A phenylalanine in a loop near the end of the chain marked this site on a flagellar FlbD family protein from Enterobacteriaceae. Nearby lay a strand available for backbone pairing and a helical glutamate.

Target: MLIKITALITTRGATNTFTRQGNPVYINSEHIIMFQTENKDSVVYLVDGTRIIVQENPMDIAATIGFQVV

Starting nanobody: QVQLQESGGGLVQAGGSLRLSCAASGTISSNYAAGWYRQAPGKERELVASITSGGNTYYADSVKGRFTISRDNAKNTVYLQMNSLKPEDTAVYYCAVRIIIESGAFFLKRYWGQGTQVTVSS

In silico complex, binder last:
């Protein structure tokens, strides 16, 4: 299922893509393996090794992919 | 660990209906996302329908208006009501659930059922 997240930094392998204002990125939520807070940033990891620093906090990420937030 | 058991598959004539069930057992709360996937011979497995832990639903375009996903949280069971079945709906149907495991981070774990055959004759 495609979901919209706001990417600040996208890393795939040795390549980084930076945006200062956050860009909408559409990802397949089926490809997310984990997410967490890292140094005040929220980070999403995909199965293909893509790492995305996102504007949404971990609770917003959980809700966006279809889980209830307590 | 989570175990999934599908039931309700079988042979049905075109235009008919079937209701698939997916019972989840083991270490599971009601806070899971669930989906039905199907795989026809020679094709890749595709998402047919999904339902969030809060009950929001998603459907593939090919099944919109004919299929309905639902859940019964008290029984940890997910259903797929399939109406107006077509021969092209013939496939093995798989249930899957996803849970979040919190261990310093938020990990997504997916569990699959064994599949149930649905065959739609013309």
């Amino acid at each position: 299922m495609l979901i919209k997240i706001t990417a600040l930094i996208t890393t795939r392998g040795a390549t980084n893509t930076f945006t200062r204002q956050g860009n909408p990125v559409y990802i397949n939520s089926e490809h997310i393996i984990m997410f967490q807070t890292e140094n005040k940033d929220s980070v999403v990891y995909l199965v293909d090794g893509t790492r995305i620093i996102v504007q949404e906090n971990p609770m917003d990420i959980a809700a966006t992919i279809g889980f209830q937030v307590v | 660990q989570v175990q999934l058991q599908e039931s309700g598959g079988g042979l049905v004539q075109a235009g008919g209906s079937l209701r698939l069930s997916c019972a989840a057992s083991g270490t599971i709360s009601s806070n899971y996302a669930a989906g039905w996937y199907r795989q026809a011979p020679g094709k890749e497995r595709e998402l047919v329908a999904s339902i969030t832990s809060g009950g929001n639903t998603y459907y593939a375009d090919s099944v919109k208006g004919r299929f309905t996903i639902s859940r019964d949280n008290a029984k940890n069971t997910v259903y797929l009501q399939m109406n107006s079945l077509k021969p092209e709906d013939t496939a093995v149907y798989y249930c899957a659930v996803r849970i979040i495991i919190e261990s310093g981070a938020f990990f997504l774990k997916r569990y699959w059922g064994q599949g149930t055959q649905v065959t739609v004759s013309s």

All structures and binding outcomes here were predictions, with no experiment behind them. Numbering ran sequentially along each chain, without an antibody scheme.

The phenylalanine was target F67, initially touched by binder A33, I100 and L108. The binder's CDR3 paired with the strand at target I33 and F35, while binder Y37 and R110 engaged the glutamate, target E30. Each mutant was built on and compared with the template, the best design so far.

## L108W

L108W seemed to hurt predicted binding badly. Binder L108 had nestled against target I32, I65 and F67 while its backbone bonded to target I33. The mutant could not be placed reliably, perhaps because tryptophan's double ring was too bulky there.

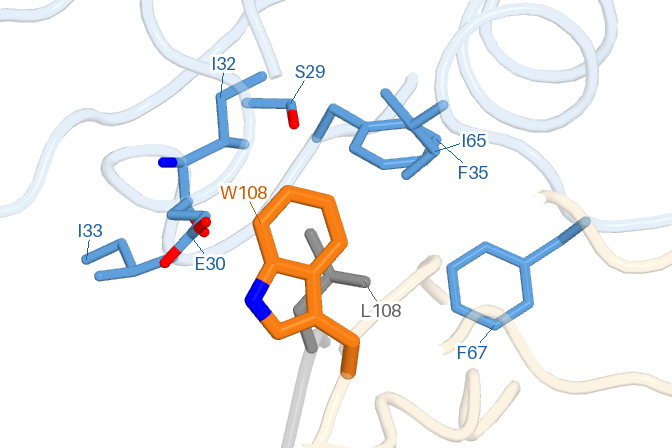
L108W beside target S29, E30, I32, I33, F35, I65 and F67, with the old side chain gray, the new one orange and the target blue. Dashes in these pictures mark polar contacts in a single prediction; the discussion ignores those that don't recur across predictions.

## R98Y

With R98Y applied, the association was expected to weaken sharply. Binder R98 had hydrogen-bonded to the backbone of target S29 and I32. No trustworthy pose emerged for tyrosine, which probably lacked arginine's flexibility and multiple donors for reaching backbone carbonyls.

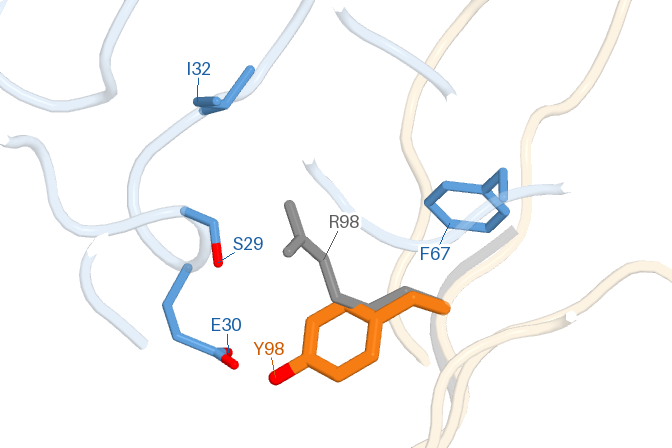
R98Y laid onto the template's pose, near target S29, E30, I32 and F67.

## L108M

The L108M change seemed to hurt modelled binding. Methionine kept leucine's contacts and added packing on target I33, and binder Y37 settled against target E30. However, binder R98 lost its bond to target I32, suggesting that the longer side chain disturbed its neighbours.

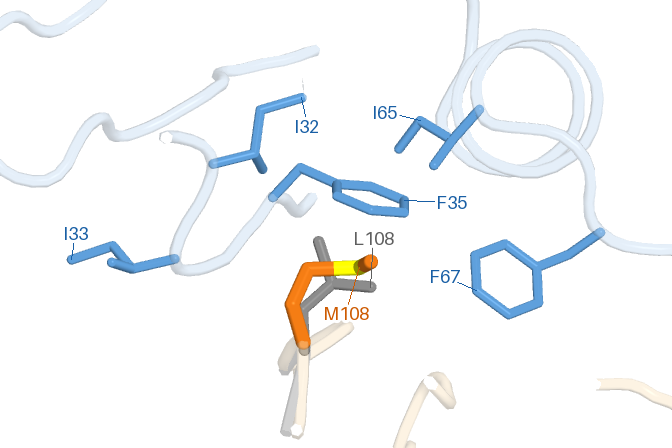
L108M with target I32, I33, F35, I65 and F67.

## S53A+F106Y

It seemed that S53A+F106Y left predicted affinity higher, and this mutant became the template. Binder A53 gave up serine's side-chain hydrogen bonds to target G66 and Q68, but kept the backbone pairing with G66 and added packing on target F67. Binder Y106 retained the contacts with target F35 and P58 while leaving M59. This comparison alone could credit neither mutation.

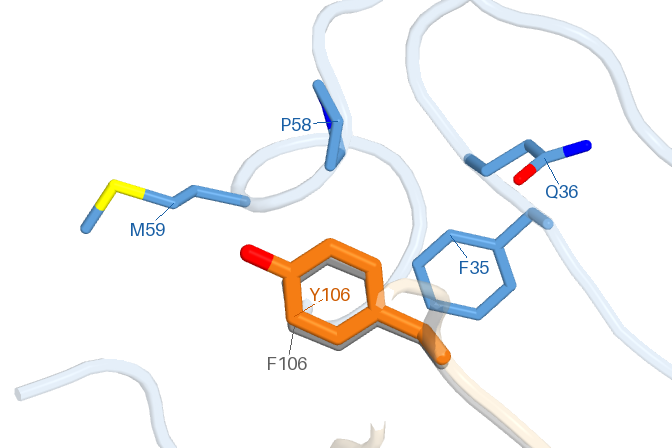
F106Y with target F35, Q36, P58 and M59.

## Y106K+R110K

Y106K+R110K appeared very damaging to predicted binding. Binder K106 still met target F35 and P58, and binder L108 gained contact with F35. Binder K110 kept the salt bridge to target E30 but lost arginine's bond to its backbone. Losing that bond, the aromatic ring at 106, or both could have been responsible.

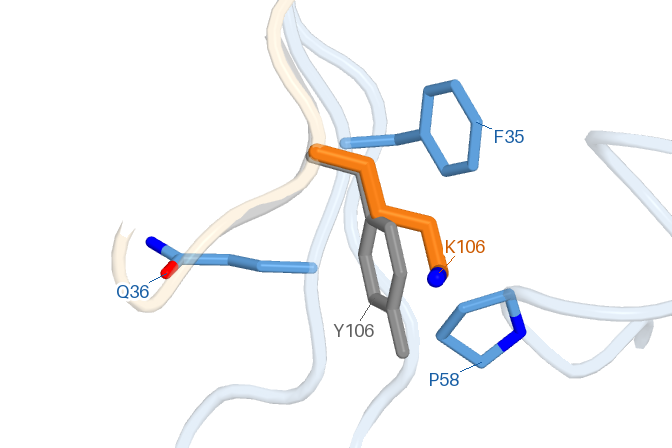
Y106K with target F35, Q36 and P58.

## F107Y

With F107Y in place, binding was expected to persist about unchanged, and the template stayed. Both rings rested on target M34. Aromatic faces suit methionine's polarizable sulfur, and the added hydroxyl found no partner on the target.

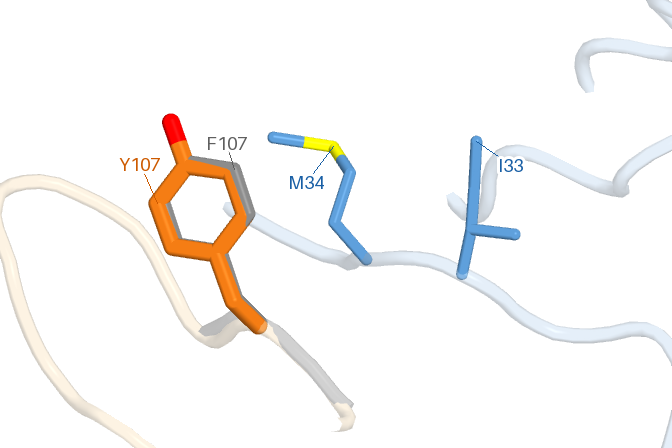
F107Y with target I33 and M34.

## R98T

The R98T change seemed to weaken computed binding. Binder T98 touched target F67 but gave up arginine's bonds to target S29 and I32 and its packing on E30. Binder I100 and L108 gained contact with target F35, while L108 left F67. Threonine was presumably too short to reach the backbone that arginine had held.

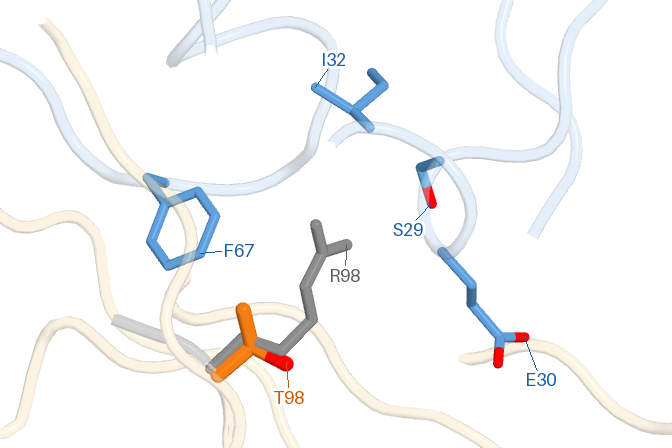
R98T with target S29, E30, I32 and F67.

## T52Y

T52Y appeared to leave predicted affinity lower. Binder T52 had rested on target G66, and tyrosine extended to target M1 and I65 as well. Meanwhile binder R98 lost its bond to target I32. Glycine lets a partner approach closely, so a large ring there may have nudged the binder out of position.

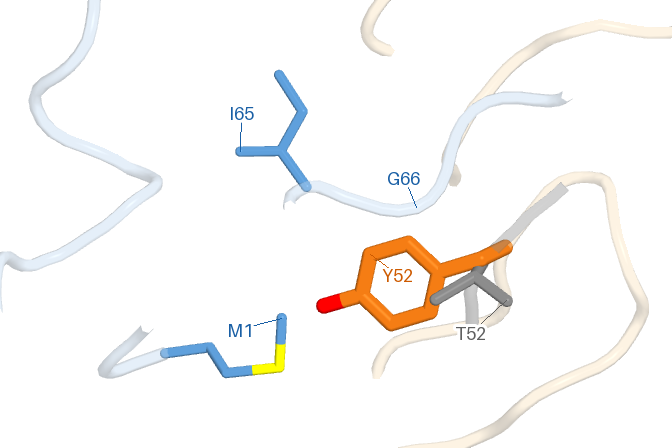
T52Y with target M1, I65 and G66.

## I100R

I100R looked severely harmful to modelled binding. Binder I100 had lain against target A62 and F67, and the mutant had no dependable pose. The likely problem was a long, charged side chain shedding water against a nonpolar patch that offered no countercharge.

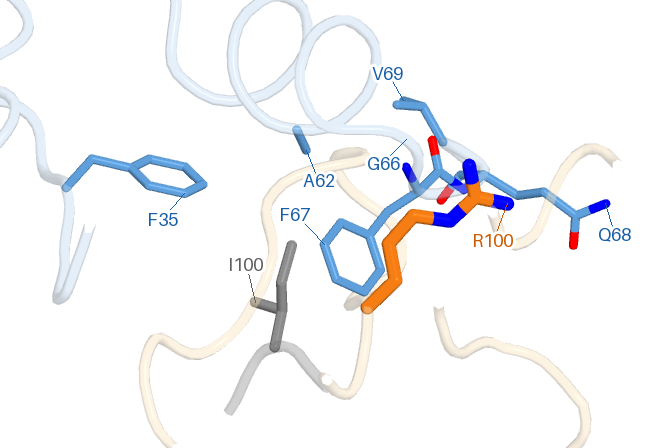
I100R laid onto the template's pose, near target F35, A62, G66, F67, Q68 and V69.

## F107L

Once F107L was applied, binding was predicted to weaken. Leucine still touched target M34, while contact with target A62 passed from binder I100 to Y106. Since tyrosine had been tolerated, a flat ring probably covered the methionine better than a branched chain.

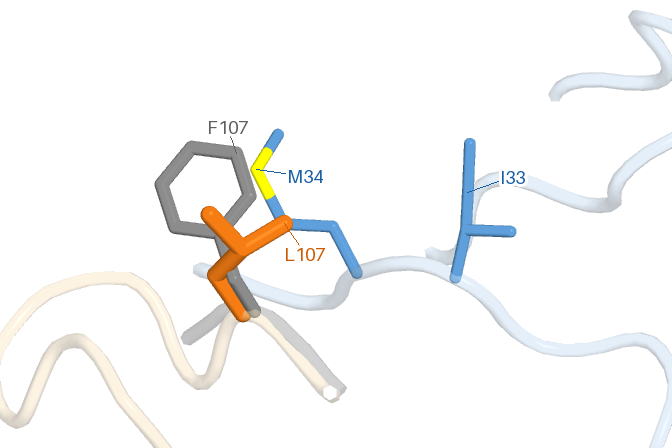
F107L with target I33 and M34.

## G104T

The G104T change seemed to hurt predicted binding. Both binder residues only grazed target Q36, so the contacts offered no explanation. Glycine may have allowed a CDR3 bend that threonine resisted.

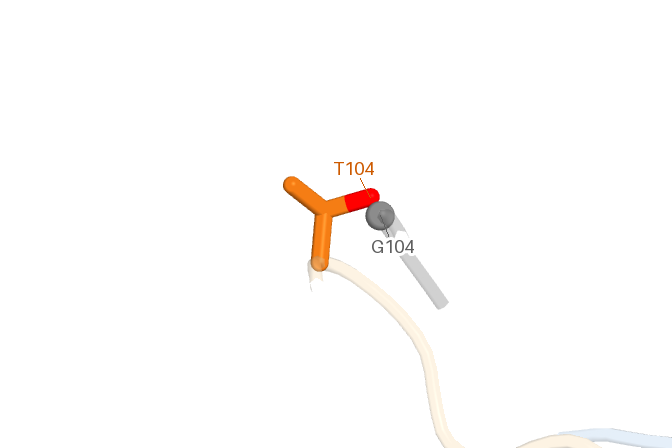
G104T, with no target residue close enough to be drawn.

## Y106V

It appeared that Y106V left computed affinity far lower. Binder Y106 had paired with the backbone of target F35 and covered F35 and P58, whereas the valine mutant had no convincing pose. Rings stack well on phenylalanine and proline, and valine was probably too small to substitute.

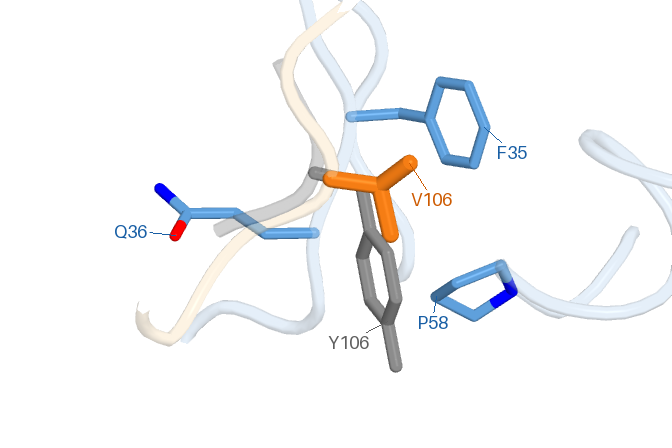
Y106V with target F35, Q36 and P58.

## G54N

G54N seemed to help predicted binding and was carried into the template. Like glycine, binder N54 merely brushed target G66 and Q68, leaving the gain unexplained by contacts. Asparagine tolerates many turn conformations and might have steadied CDR2.

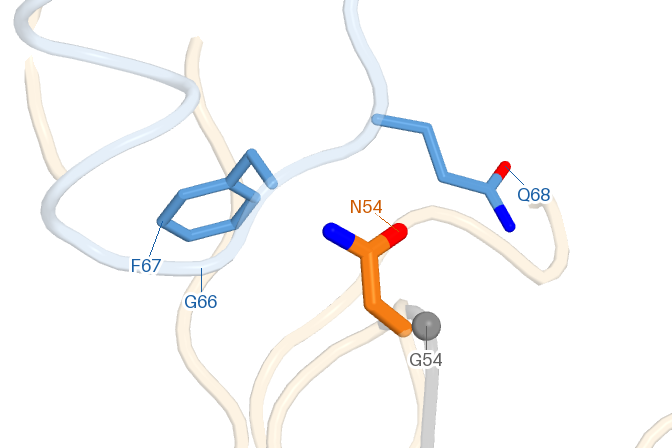
G54N near target G66, F67 and Q68.

## A33L

With A33L applied, binding was expected to strengthen, and the template was updated again. Binder A33 had touched only target F67, while leucine reached G66 too. Binder A53 gained packing on F67, and framework residues Y37 and L47 closed against target E30. The larger hydrophobic group plausibly filled space that alanine had left empty.

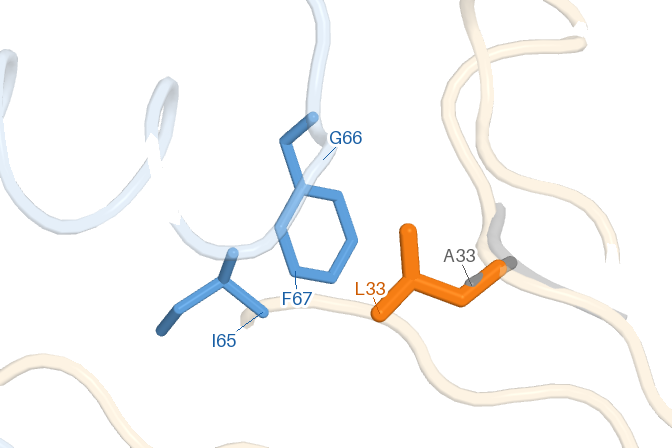
A33L with target I65, G66 and F67.

## A53S

The A53S change seemed to do little to predicted binding, so alanine stayed. Serine restored side-chain bonds to the backbone of target G66 and Q68 but lost packing on F67, apparently an even trade. This reversion suggested that F106Y had supplied the earlier double mutant's gain, although the template had changed since then.

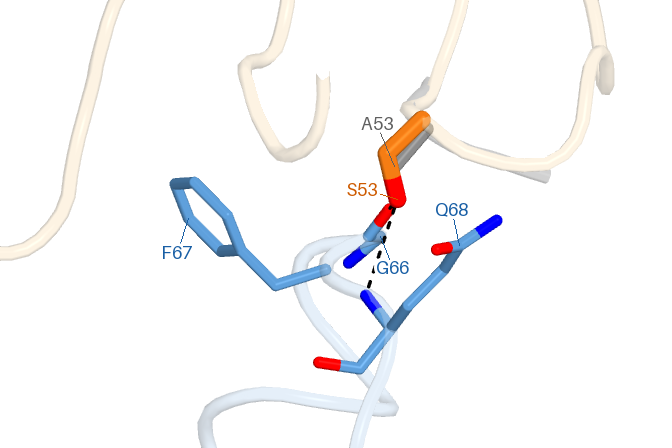
A53S with target G66, F67 and Q68.

## R98L

R98L appeared to leave modelled affinity lower. Like threonine, leucine touched target F67 and forfeited the bonds to target S29 and I32. Binder L33 gained target I65, but binder L47 and R110 lost their packing and backbone bond, respectively, with target E30. Nonpolar contact apparently could not replace arginine's polar anchoring.

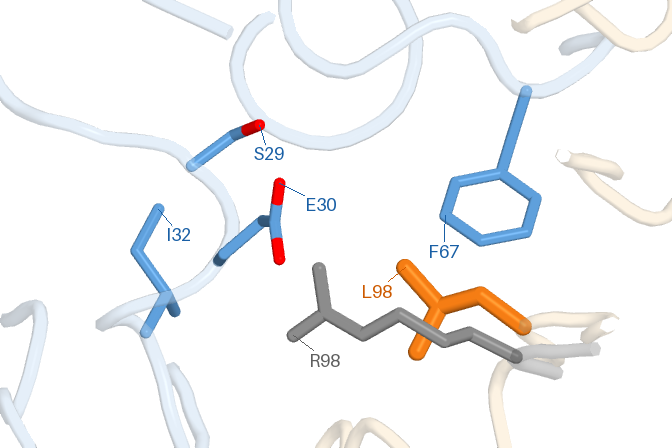
R98L with target S29, E30, I32 and F67.

## T52L+L108F

T52L+L108F seemed to cost a great deal of predicted binding. Binder L52 added target M1 to its contact with G66. Binder F108 added packing on target I32 and I33 to that on F35, I65 and F67, while binder L47 left target E30. Enlargement had fared poorly at each position before, so crowding was plausible, but the blame could not be divided.

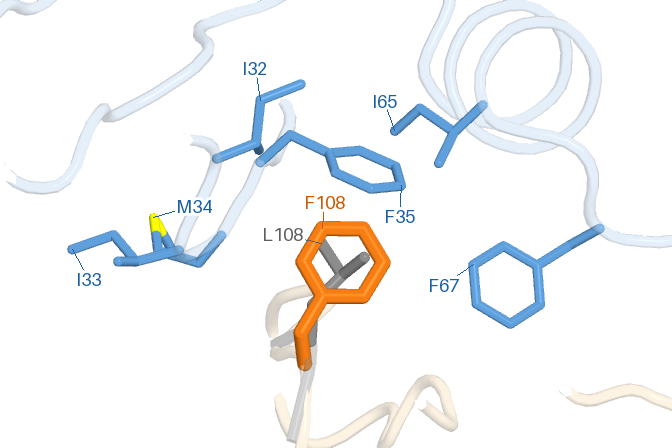
L108F with target I32, I33, M34, F35, I65 and F67.

## L33V

Under L33V, predicted binding held roughly steady, and leucine was retained. Valine touched the same target G66 and F67. Binder Y58 gained target M1 and binder I100 regained target A62, while binder A53 lost its backbone bond to target Q68. Either branched side chain seemed large enough for this space.

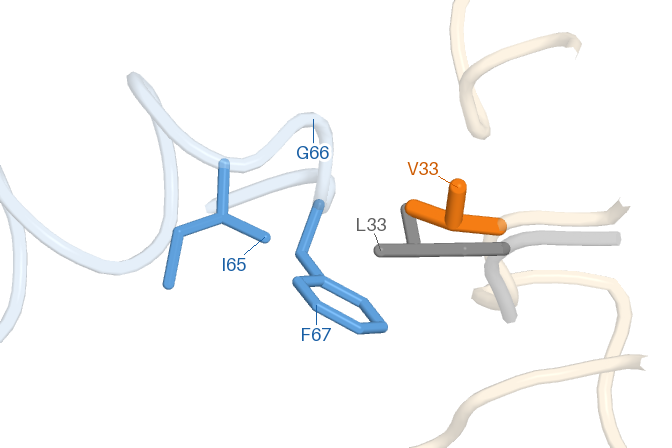
L33V with target I65, G66 and F67.

## S30G

The S30G change seemed to make no real difference to computed binding and was not kept. Binder S30 had only skimmed target Q68, and glycine made no lasting contact, so there was probably little to lose.

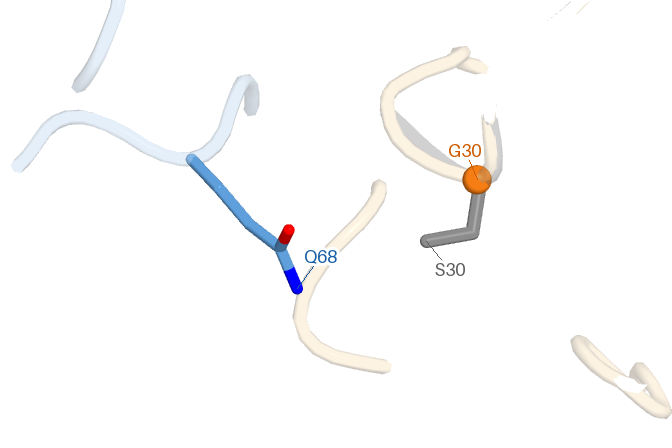
S30G near target Q68.

## The resulting design

The best design combined A33L+S53A+G54N+F106Y. Its interface was confidently modelled, and it was predicted to bind far better than the starting nanobody.

Final nanobody: QVQLQESGGGLVQAGGSLRLSCAASGTISSNYLAGWYRQAPGKERELVASITANGNTYYADSVKGRFTISRDNAKNTVYLQMNSLKPEDTAVYYCAVRIIIESGAYFLKRYWGQGTQVTVSS

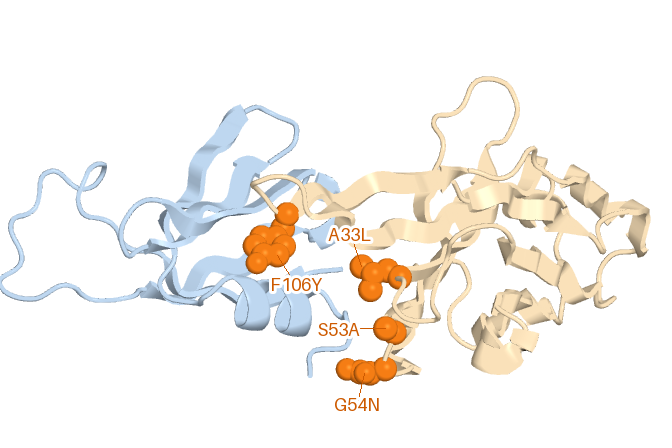
The final complex, with the target pale blue, the binder pale orange and side chains that differ from the start as orange spheres.

## What this target wanted

Around target F67, the predictions favored moderately sized hydrophobic side chains: leucine or valine at binder 33, isoleucine at 100 and leucine at 108. Along the target strand, they favored backbone pairing from binder 106 and 108, with an aromatic ring at 106 over target F35 and P58 and another at 107 over target M34.

The preferred polar anchor was binder R98, bonded to the backbone of target S29 and I32. Binder Y37 and R110 held target E30, though neither was varied alone. Beside target G66 and Q68, the predictions favored threonine at binder 52, alanine or serine at 53 and asparagine at 54.

They argued against extra bulk at binder 52 or 108, arginine at 100, and giving up R98, G104 or either aromatic ring. Additional contacts alone were a poor guide, since several mutants touched more of the target yet were predicted to bind less well.